User: Which surface of the DUF1801 domain-containing protein from Deinococcus cavernae does this nanobody cover?

Target: MLFTQEEVNQRIQTDYEKLLRILPFEIREALKPVINDSEEVKIRFGRPLKIKHHGKWHKYDLVIRQDHLTDFRSRIDHIRDDNRAGIDGTGHRISRIPSADGKGTDGFNIRIARLYLISD

Starting nanobody: QVQLVETGGGLVQAGGSLRLSCAASGSTFSTYTMGWFRQAPGKEREFVATITRSGTGTYYADSVKGRFTISRDNGKNMVYLQMHSLKPEDTAIYYCAANRGLISDDPELFHYWGQGTQVTVSS

Computed backbone of the complex, before any changes:
């Protein structure tokens, strides 16, 4: 079945809300206005929060702390042996970034899925 | 959520000075990165300056560097653009803009905009 533009927009908005819900509050508020047009989010301990928008990386004046990583990890249900996780009912993908020594977590990458229109 | 109103525009002679103000209303002004953009007739909106949420980081377009100073007062919910050594090329509508913490010169990444104030620099 083909979807109308309004139905596609509703599904897209719901998917973004599911992603926002699992983000730590400070990061959620920063991303909320831009998430619909962002391709990727980079969260790395001790580095600025970054987003990819129209193929370019942009950074926030928010440096990622350990409590951000701990909070985000606690909201991810299952991380596979290949360091990948998803968000149920969405195409968004989360990759855990191991530390350089391979024994801990340095951060996360989030690939933001988009739903293409089929009928317009 | 944040509403922005620019004031301080006007007519000024080349070599003169002008100070633009932007009053922000709504919640949590200190959580916004602020910027100034300008648009001359028939041209694209152009980055002028941006300032981080705390005010400790400032960034300028090359065309205004050394002549313009952006500043903010988080206690008064104000952002300012102090302009010196004005040139006819600075003639434009100047817009105050805000985003949620991005350091950027890209107008697409600023989500809140004022209606603008006209600056005209005569020779």
């Amino acid at each position: 079945m083909l979807f109308t533009q309004e139905e596609v927009n509703q599904r897209i908005q719901t998917d973004y809300e599911k992603l926002l819900r699992i983000l730590p509050f400070e990061i959620r508020e920063a991303l909320k206005p831009v998430i619909n047009d962002s391709e990727e989010v980079k969260i790395r301990f001790g580095r600025p929060l970054k987003i990819k928008h129209h193929g370019k990386w942009h950074k926030y004046d928010l440096v990622i702390r350990q409590d951000h990583l701990t909070d985000f990890r606690s909201r991810i249900d299952h991380i596979r042996d290949d360091n990948r996780a998803g968000i149920d009912g969405t195409g968004h993908r989360i990759s855990r970034i191991p530390s350089a020594d391979g024994k801990g977590t340095d951060g996360f990458n989030i690939r933001i899925a988009r739903l293409y229109l089929i009928s317009d | 959520q944040v509403q922005l109103v620019e004031t301080g525009g006007g007519l000024v002679q080349a070599g003169g000075s002008l100070r633009l103000s932007c009053a922000a209303s709504g919640s949590t002004f200190s959580t916004y990165t602020m910027g100034w953009f300008r648009q001359a007739p028939g041209k694209e909106r152009e980055f002028v300056a941006t300032i981080t949420r705390s005010g400790t980081g400032t960034y300028y377009a090359d065309s205004v560097k050394g002549r313009f100073t952006i500043s903010r007062d988080n206690g008064k919910n104000m952002v300012y653009l102090q302009m010196h050594s004005l040139k006819p090329e600075d003639t434009a509508i100047y817009y105050c803009a805000a985003n949620r913490g991005l350091i950027s010169d890209d107008p697409e990444l600023f989500h809140y905009w004022g209606q603008g104030t006209q600056v005209t620099v005569s020779s």

Advisor: It covers a helix and loop around target A30, P33 and V34, and the strands and loops from target I51 to D61. CDR3 makes most contacts, including backbone hydrogen bonds to target K59 and D61, while CDR2 also meets D61. Numbering is sequential along each chain, without an antibody scheme. All structures and binding outcomes here are computed rather than measured.

User: Binder T33, in CDR1, grazes target D61. Would T33→V hurt predicted binding?

Advisor: No, it holds about steady, and the parent sequence, the best design so far, stays. Valine also grazes D61, suggesting that the threonine hydroxyl adds little.

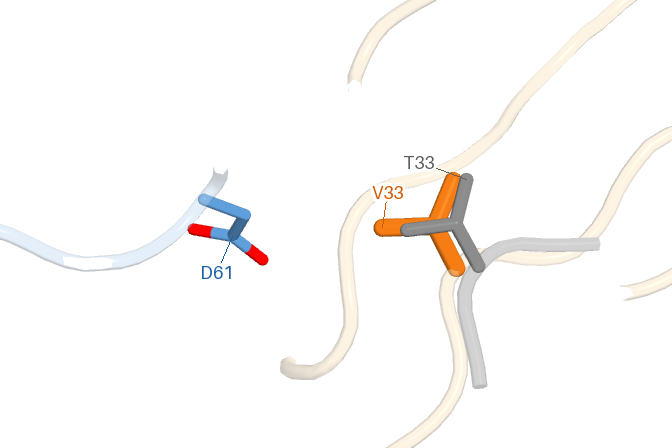
T33→V near target D61, with the old side chain gray, the new one orange and target residues blue. Dashes in these pictures mark polar contacts in a single prediction; the text follows the consensus of the predictions, so the two can differ.

User: Binder T31, also in CDR1, has no lasting target contact. Is T31→L predicted to bind less well?

Advisor: No, better, and it enters the parent sequence. Leucine makes no lasting contact either, and binder R100 loses its contact with target A30, so the contacts leave the gain unexplained.

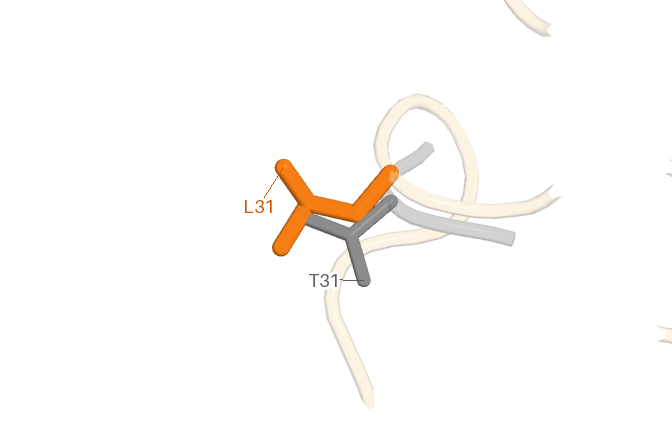
T31→L, with no target residue near enough to draw.

User: In CDR3, G101 bonds backbone to backbone with target D61, and L109 rests against target H53 and H58. Will G101→M/L109→Q strengthen modelled binding?

Advisor: No, it weakens greatly. Methionine keeps the bond and meets target E26, Y60 and L62, but glutamine only brushes the histidines, and binder L102 loses target I51. Either mutation could be unsettling the loop's fit.

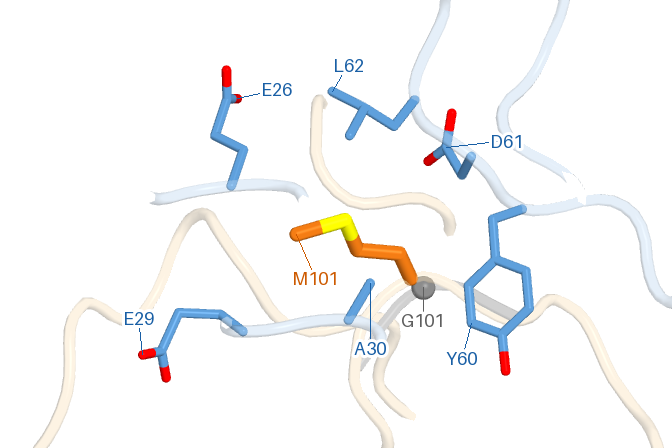
G101→M among target E26, Y60, D61 and L62.

User: Binder R53, in CDR2, forms hydrogen bonds and a salt bridge with target D61. Binder I103 touches D61 and bonds to target K59's backbone. Where does R53→N/I103→N rank?

Advisor: Far below the parent sequence in predicted binding. The salt bridge, a hydrogen bond and position 103's packing on D61 disappear. These losses probably outweigh new contacts from binder L102 and S104, though neither mutation can be singled out.

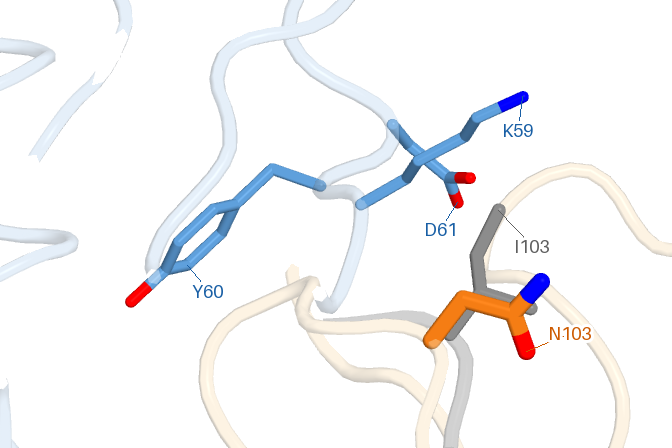
I103→N beside target K59, Y60 and D61.

User: Binder R100, in CDR3, now lies against target E29 and P33, with a salt bridge to E29. Would predicted binding suffer with R100→N?

Advisor: Yes, it would. Asparagine retains only P33, probably because it is too short to reach E29 and lacks a complementary charge.

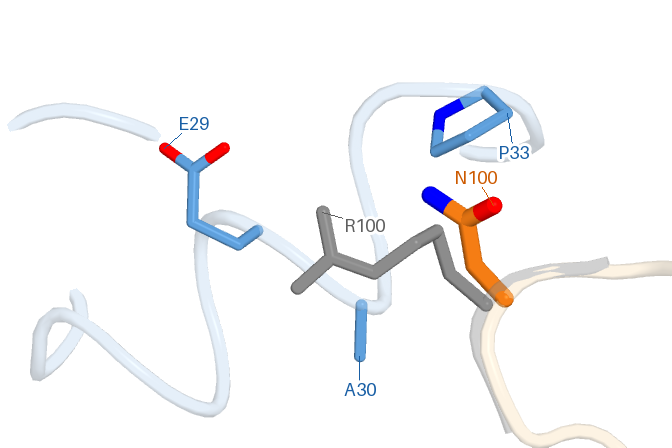
R100→N near target E29, A30 and P33.

User: Binder S54, in CDR2, skims target D61. Does S54→T bind less well in the prediction?

Advisor: No, about as well, so serine stays. Threonine has no steady contact, suggesting that this slight touch matters little.

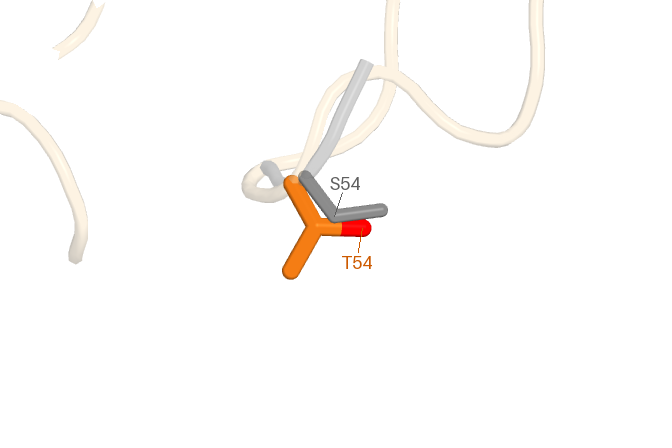
S54→T, with no target residue within drawing range.

User: Binder H111, in CDR3, sits against target P33. Is H111→Q expected to engage the target more strongly?

Advisor: Yes, and this mutation is carried forward. Glutamine sits against the same proline, so the contacts offer no clear reason.

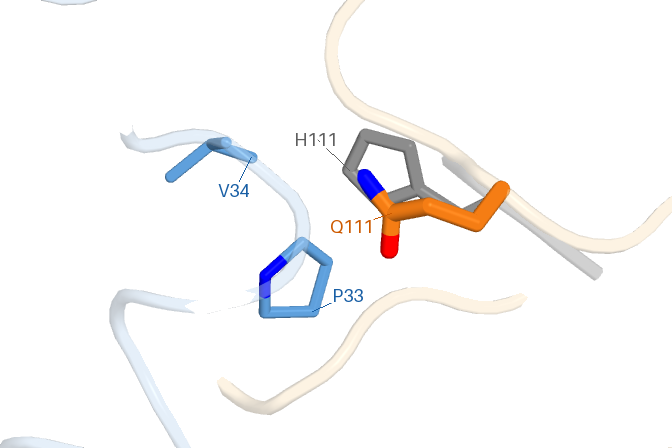
H111→Q beside target P33 and V34.

User: How does R53→Y rank, replacing the binder arginine that pairs with target D61?

Advisor: Below the parent sequence for predicted binding. Tyrosine preserves the packing and the hydrogen bonds involving backbone, but not the salt bridge. That points to the value of a positive charge beside this aspartate.

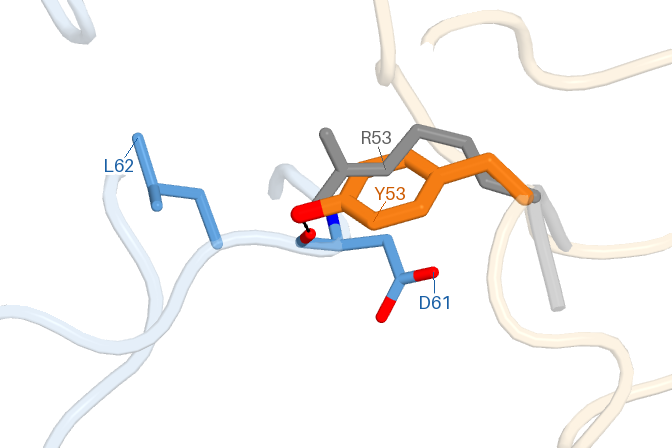
R53→Y beside target D61 and L62.

User: In CDR3, S104 hydrogen-bonds to target H58, and D106 brushes target H53 and H58. Would S104→R/D106→L harm computed binding?

Advisor: Yes, severely. No reliable bound arrangement emerges, so there are no new contacts to read. Arginine's bulk or the loss of aspartate might disturb the loop.

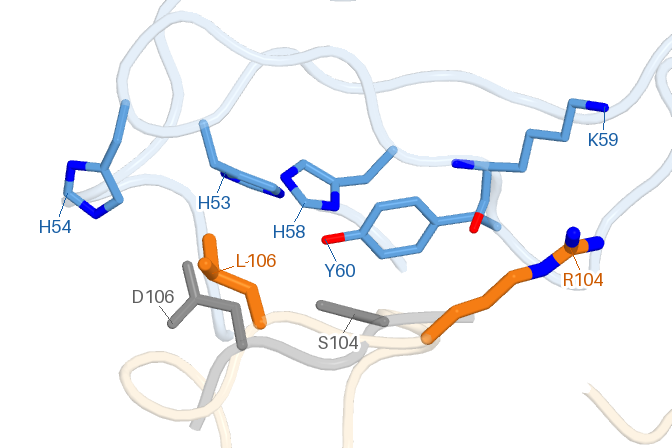
S104→R/D106→L near target H53, H54 and H58.

User: Binder R100 still touches target E29 and P33. Is R100→I predicted to bind less well?

Advisor: Yes, less well. Like asparagine, isoleucine keeps P33 and loses E29, so a hydrophobic side chain seems no substitute for arginine's reach and charge.

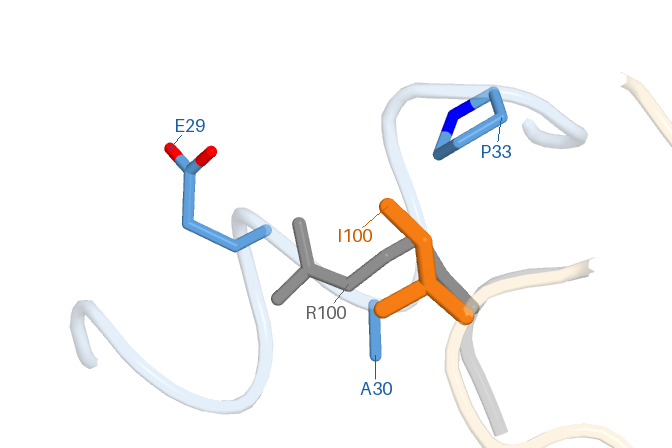
R100→I near target E29, A30 and P33.

User: Will R100→D, facing those same target residues, strengthen the modelled interaction?

Advisor: No, it is far weaker, and the nanobody cannot be placed with confidence. Aspartate puts a negative charge near target E29, plausibly turning attraction into repulsion.

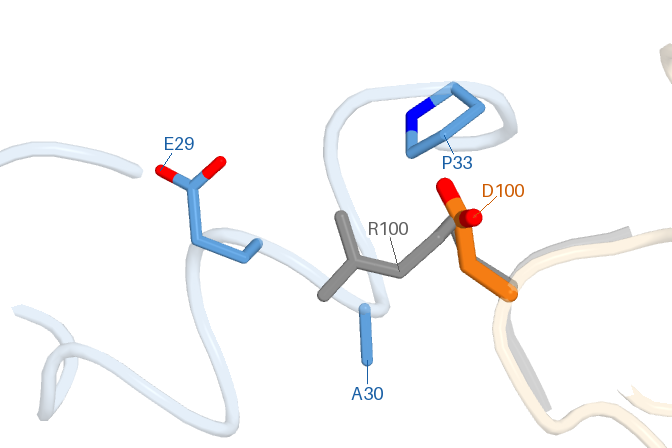
R100→D near target E29, A30 and P33.

User: Binder I103 now nestles against target K59, Y60 and D61, with its backbone bond to K59. Where does I103→W rank?

Advisor: Far below the parent sequence in predicted binding, with no dependable pose. The large indole may prevent the two backbones from meeting.

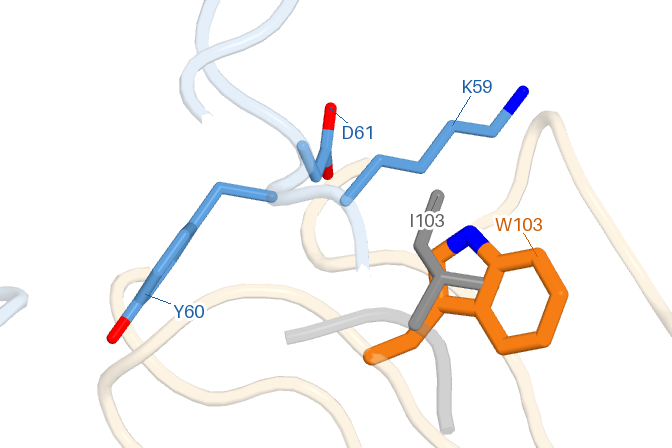
I103→W laid onto the earlier design's pose, beside target K59, Y60 and D61.

User: Binder R100 contacts target E29 and P33, and binder Q111 shares that proline. Would R100→K/Q111→W hurt predicted binding?

Advisor: Yes, greatly. Lysine only grazes target E29, A30 and Y60, tryptophan covers target P33 and V34, and binder E108 loses its hydrogen bond to target H53. Charge alone may not replace arginine, but tryptophan could also be responsible.

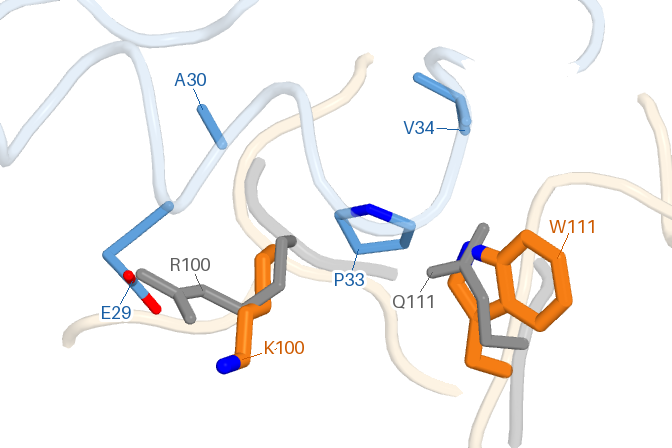
R100→K/Q111→W near target E29, A30, P33 and V34.

User: Starting from those same contacts, is R100→F/Q111→V expected to bind less well than the parent sequence?

Advisor: Yes, far less well. Both new residues touch target P33, and phenylalanine adds A30. The target E29 contact and binder E108's bond to target H53 are gone, which may explain the drop, though this step cannot separate the mutations.

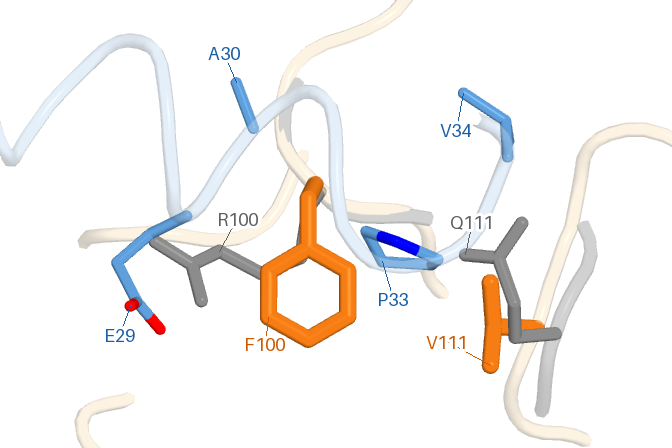
R100→F/Q111→V near target E29, A30, P33 and V34.

User: Binder S104 hydrogen-bonds to target H58, while F110, also in CDR3, has no steady contact. Will S104→T/F110→W tighten predicted binding?

Advisor: Yes, and both join the parent sequence. Threonine keeps the bond and also presses against H58, plausibly through its extra methyl group. Tryptophan has no steady target contact but might support the loop, so either could contribute.

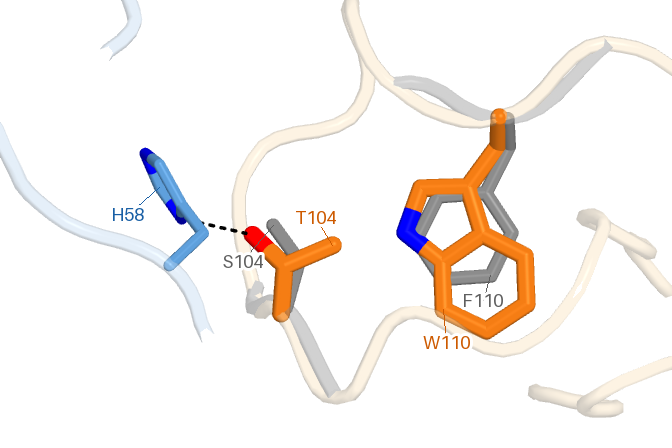
S104→T/F110→W with target H58.

User: Binder I103 bonds to target K59's backbone and lies against Y60 and D61. How does I103→D compare?

Advisor: Its predicted binding falls far below the parent sequence's, without a trustworthy pose. Aspartate likely sacrifices hydrophobic packing and repels target D61.

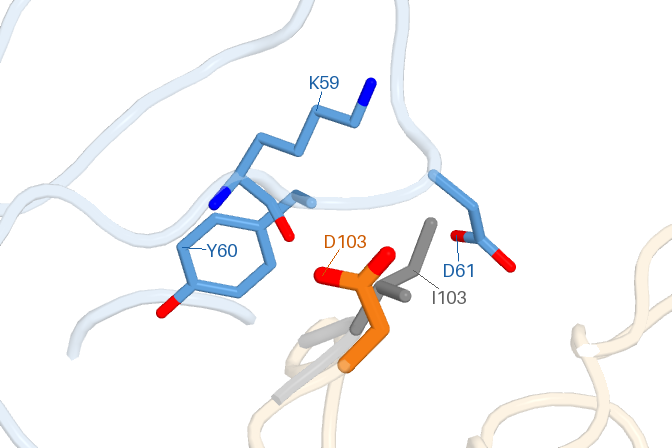
I103→D laid onto the earlier design's pose, beside target K59, Y60 and D61.

User: Binder T33 still just reaches target D61. Would modelled binding suffer with T33→Y?

Advisor: Yes, badly. Tyrosine packs against D61, but binder T52 and R53 stop doing so, and R53's backbone loses its hydrogen bond there. Since valine is tolerated, the ring probably crowds out CDR2.

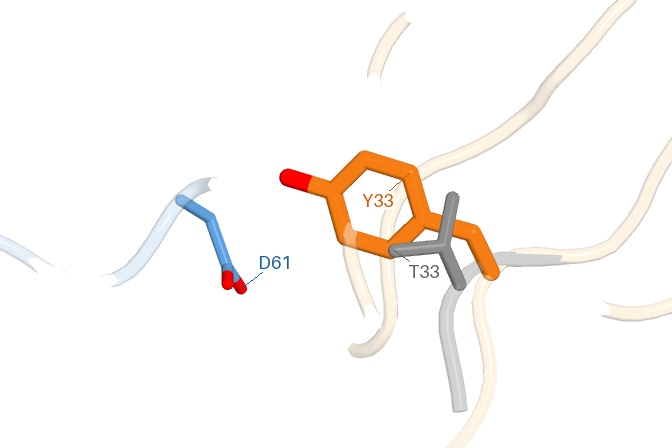
T33→Y beside target D61.

User: Binder L102 is tucked against target I51, H58 and Y60. Is L102→F predicted to bind less well?

Advisor: Yes, less well. Phenylalanine keeps those partners and adds target V34, and other CDR3 residues gain contacts with target H58, K59 and Y60. However, binder R100, E108 and L109 lose contacts with target E29, H53 and V34, respectively. The larger ring seems to shift the loop at a net cost.

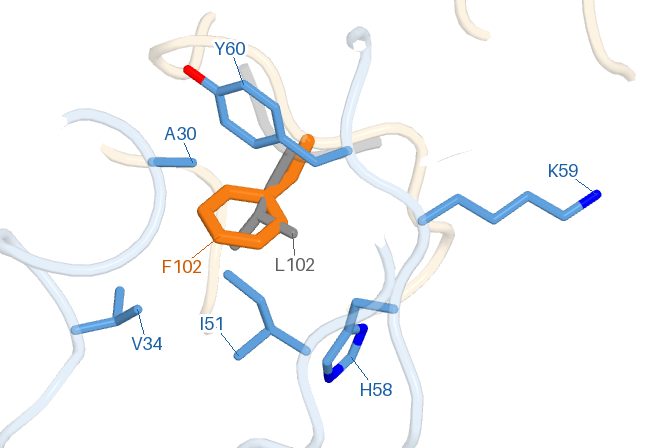
L102→F among target V34, I51, H58 and Y60.

User: Which design comes out best?

Advisor: The one carrying T31→L/S104→T/F110→W/H111→Q. It is predicted to bind far better than the start, with a confidently modelled interface.

Final nanobody: QVQLVETGGGLVQAGGSLRLSCAASGSTFSLYTMGWFRQAPGKEREFVATITRSGTGTYYADSVKGRFTISRDNGKNMVYLQMHSLKPEDTAIYYCAANRGLITDDPELWQYWGQGTQVTVSS

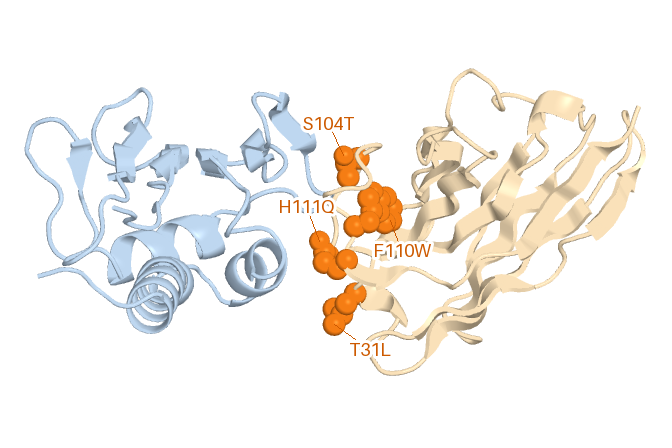
The final complex, with the target pale blue, the binder pale orange and side chains that differ from the start as orange spheres.

User: What does this target want from a binder?

Advisor: The predictions favor arginines at binder 53 and 100, pairing with target D61 and E29, respectively. They favor a CDR3 whose G101 and I103 bond to the target backbone, with medium-sized hydrophobic side chains alongside: L102 against target I51, H58 and Y60, I103 against Y60 and D61, and L109 against V34, H53 and H58.

Around these, binder T104 and E108 hydrogen-bond to target H58 and H53, and binder Q111 rests on target P33. Binder L31 helps without steady contact, while T104 and W110 are supported only as a pair.

The predictions argue against acidic residues at binder 100 or 103, giving up either arginine, and aromatic rings at binder 33, 102 or 103. An added contact can cost more than it brings when it displaces its neighbours.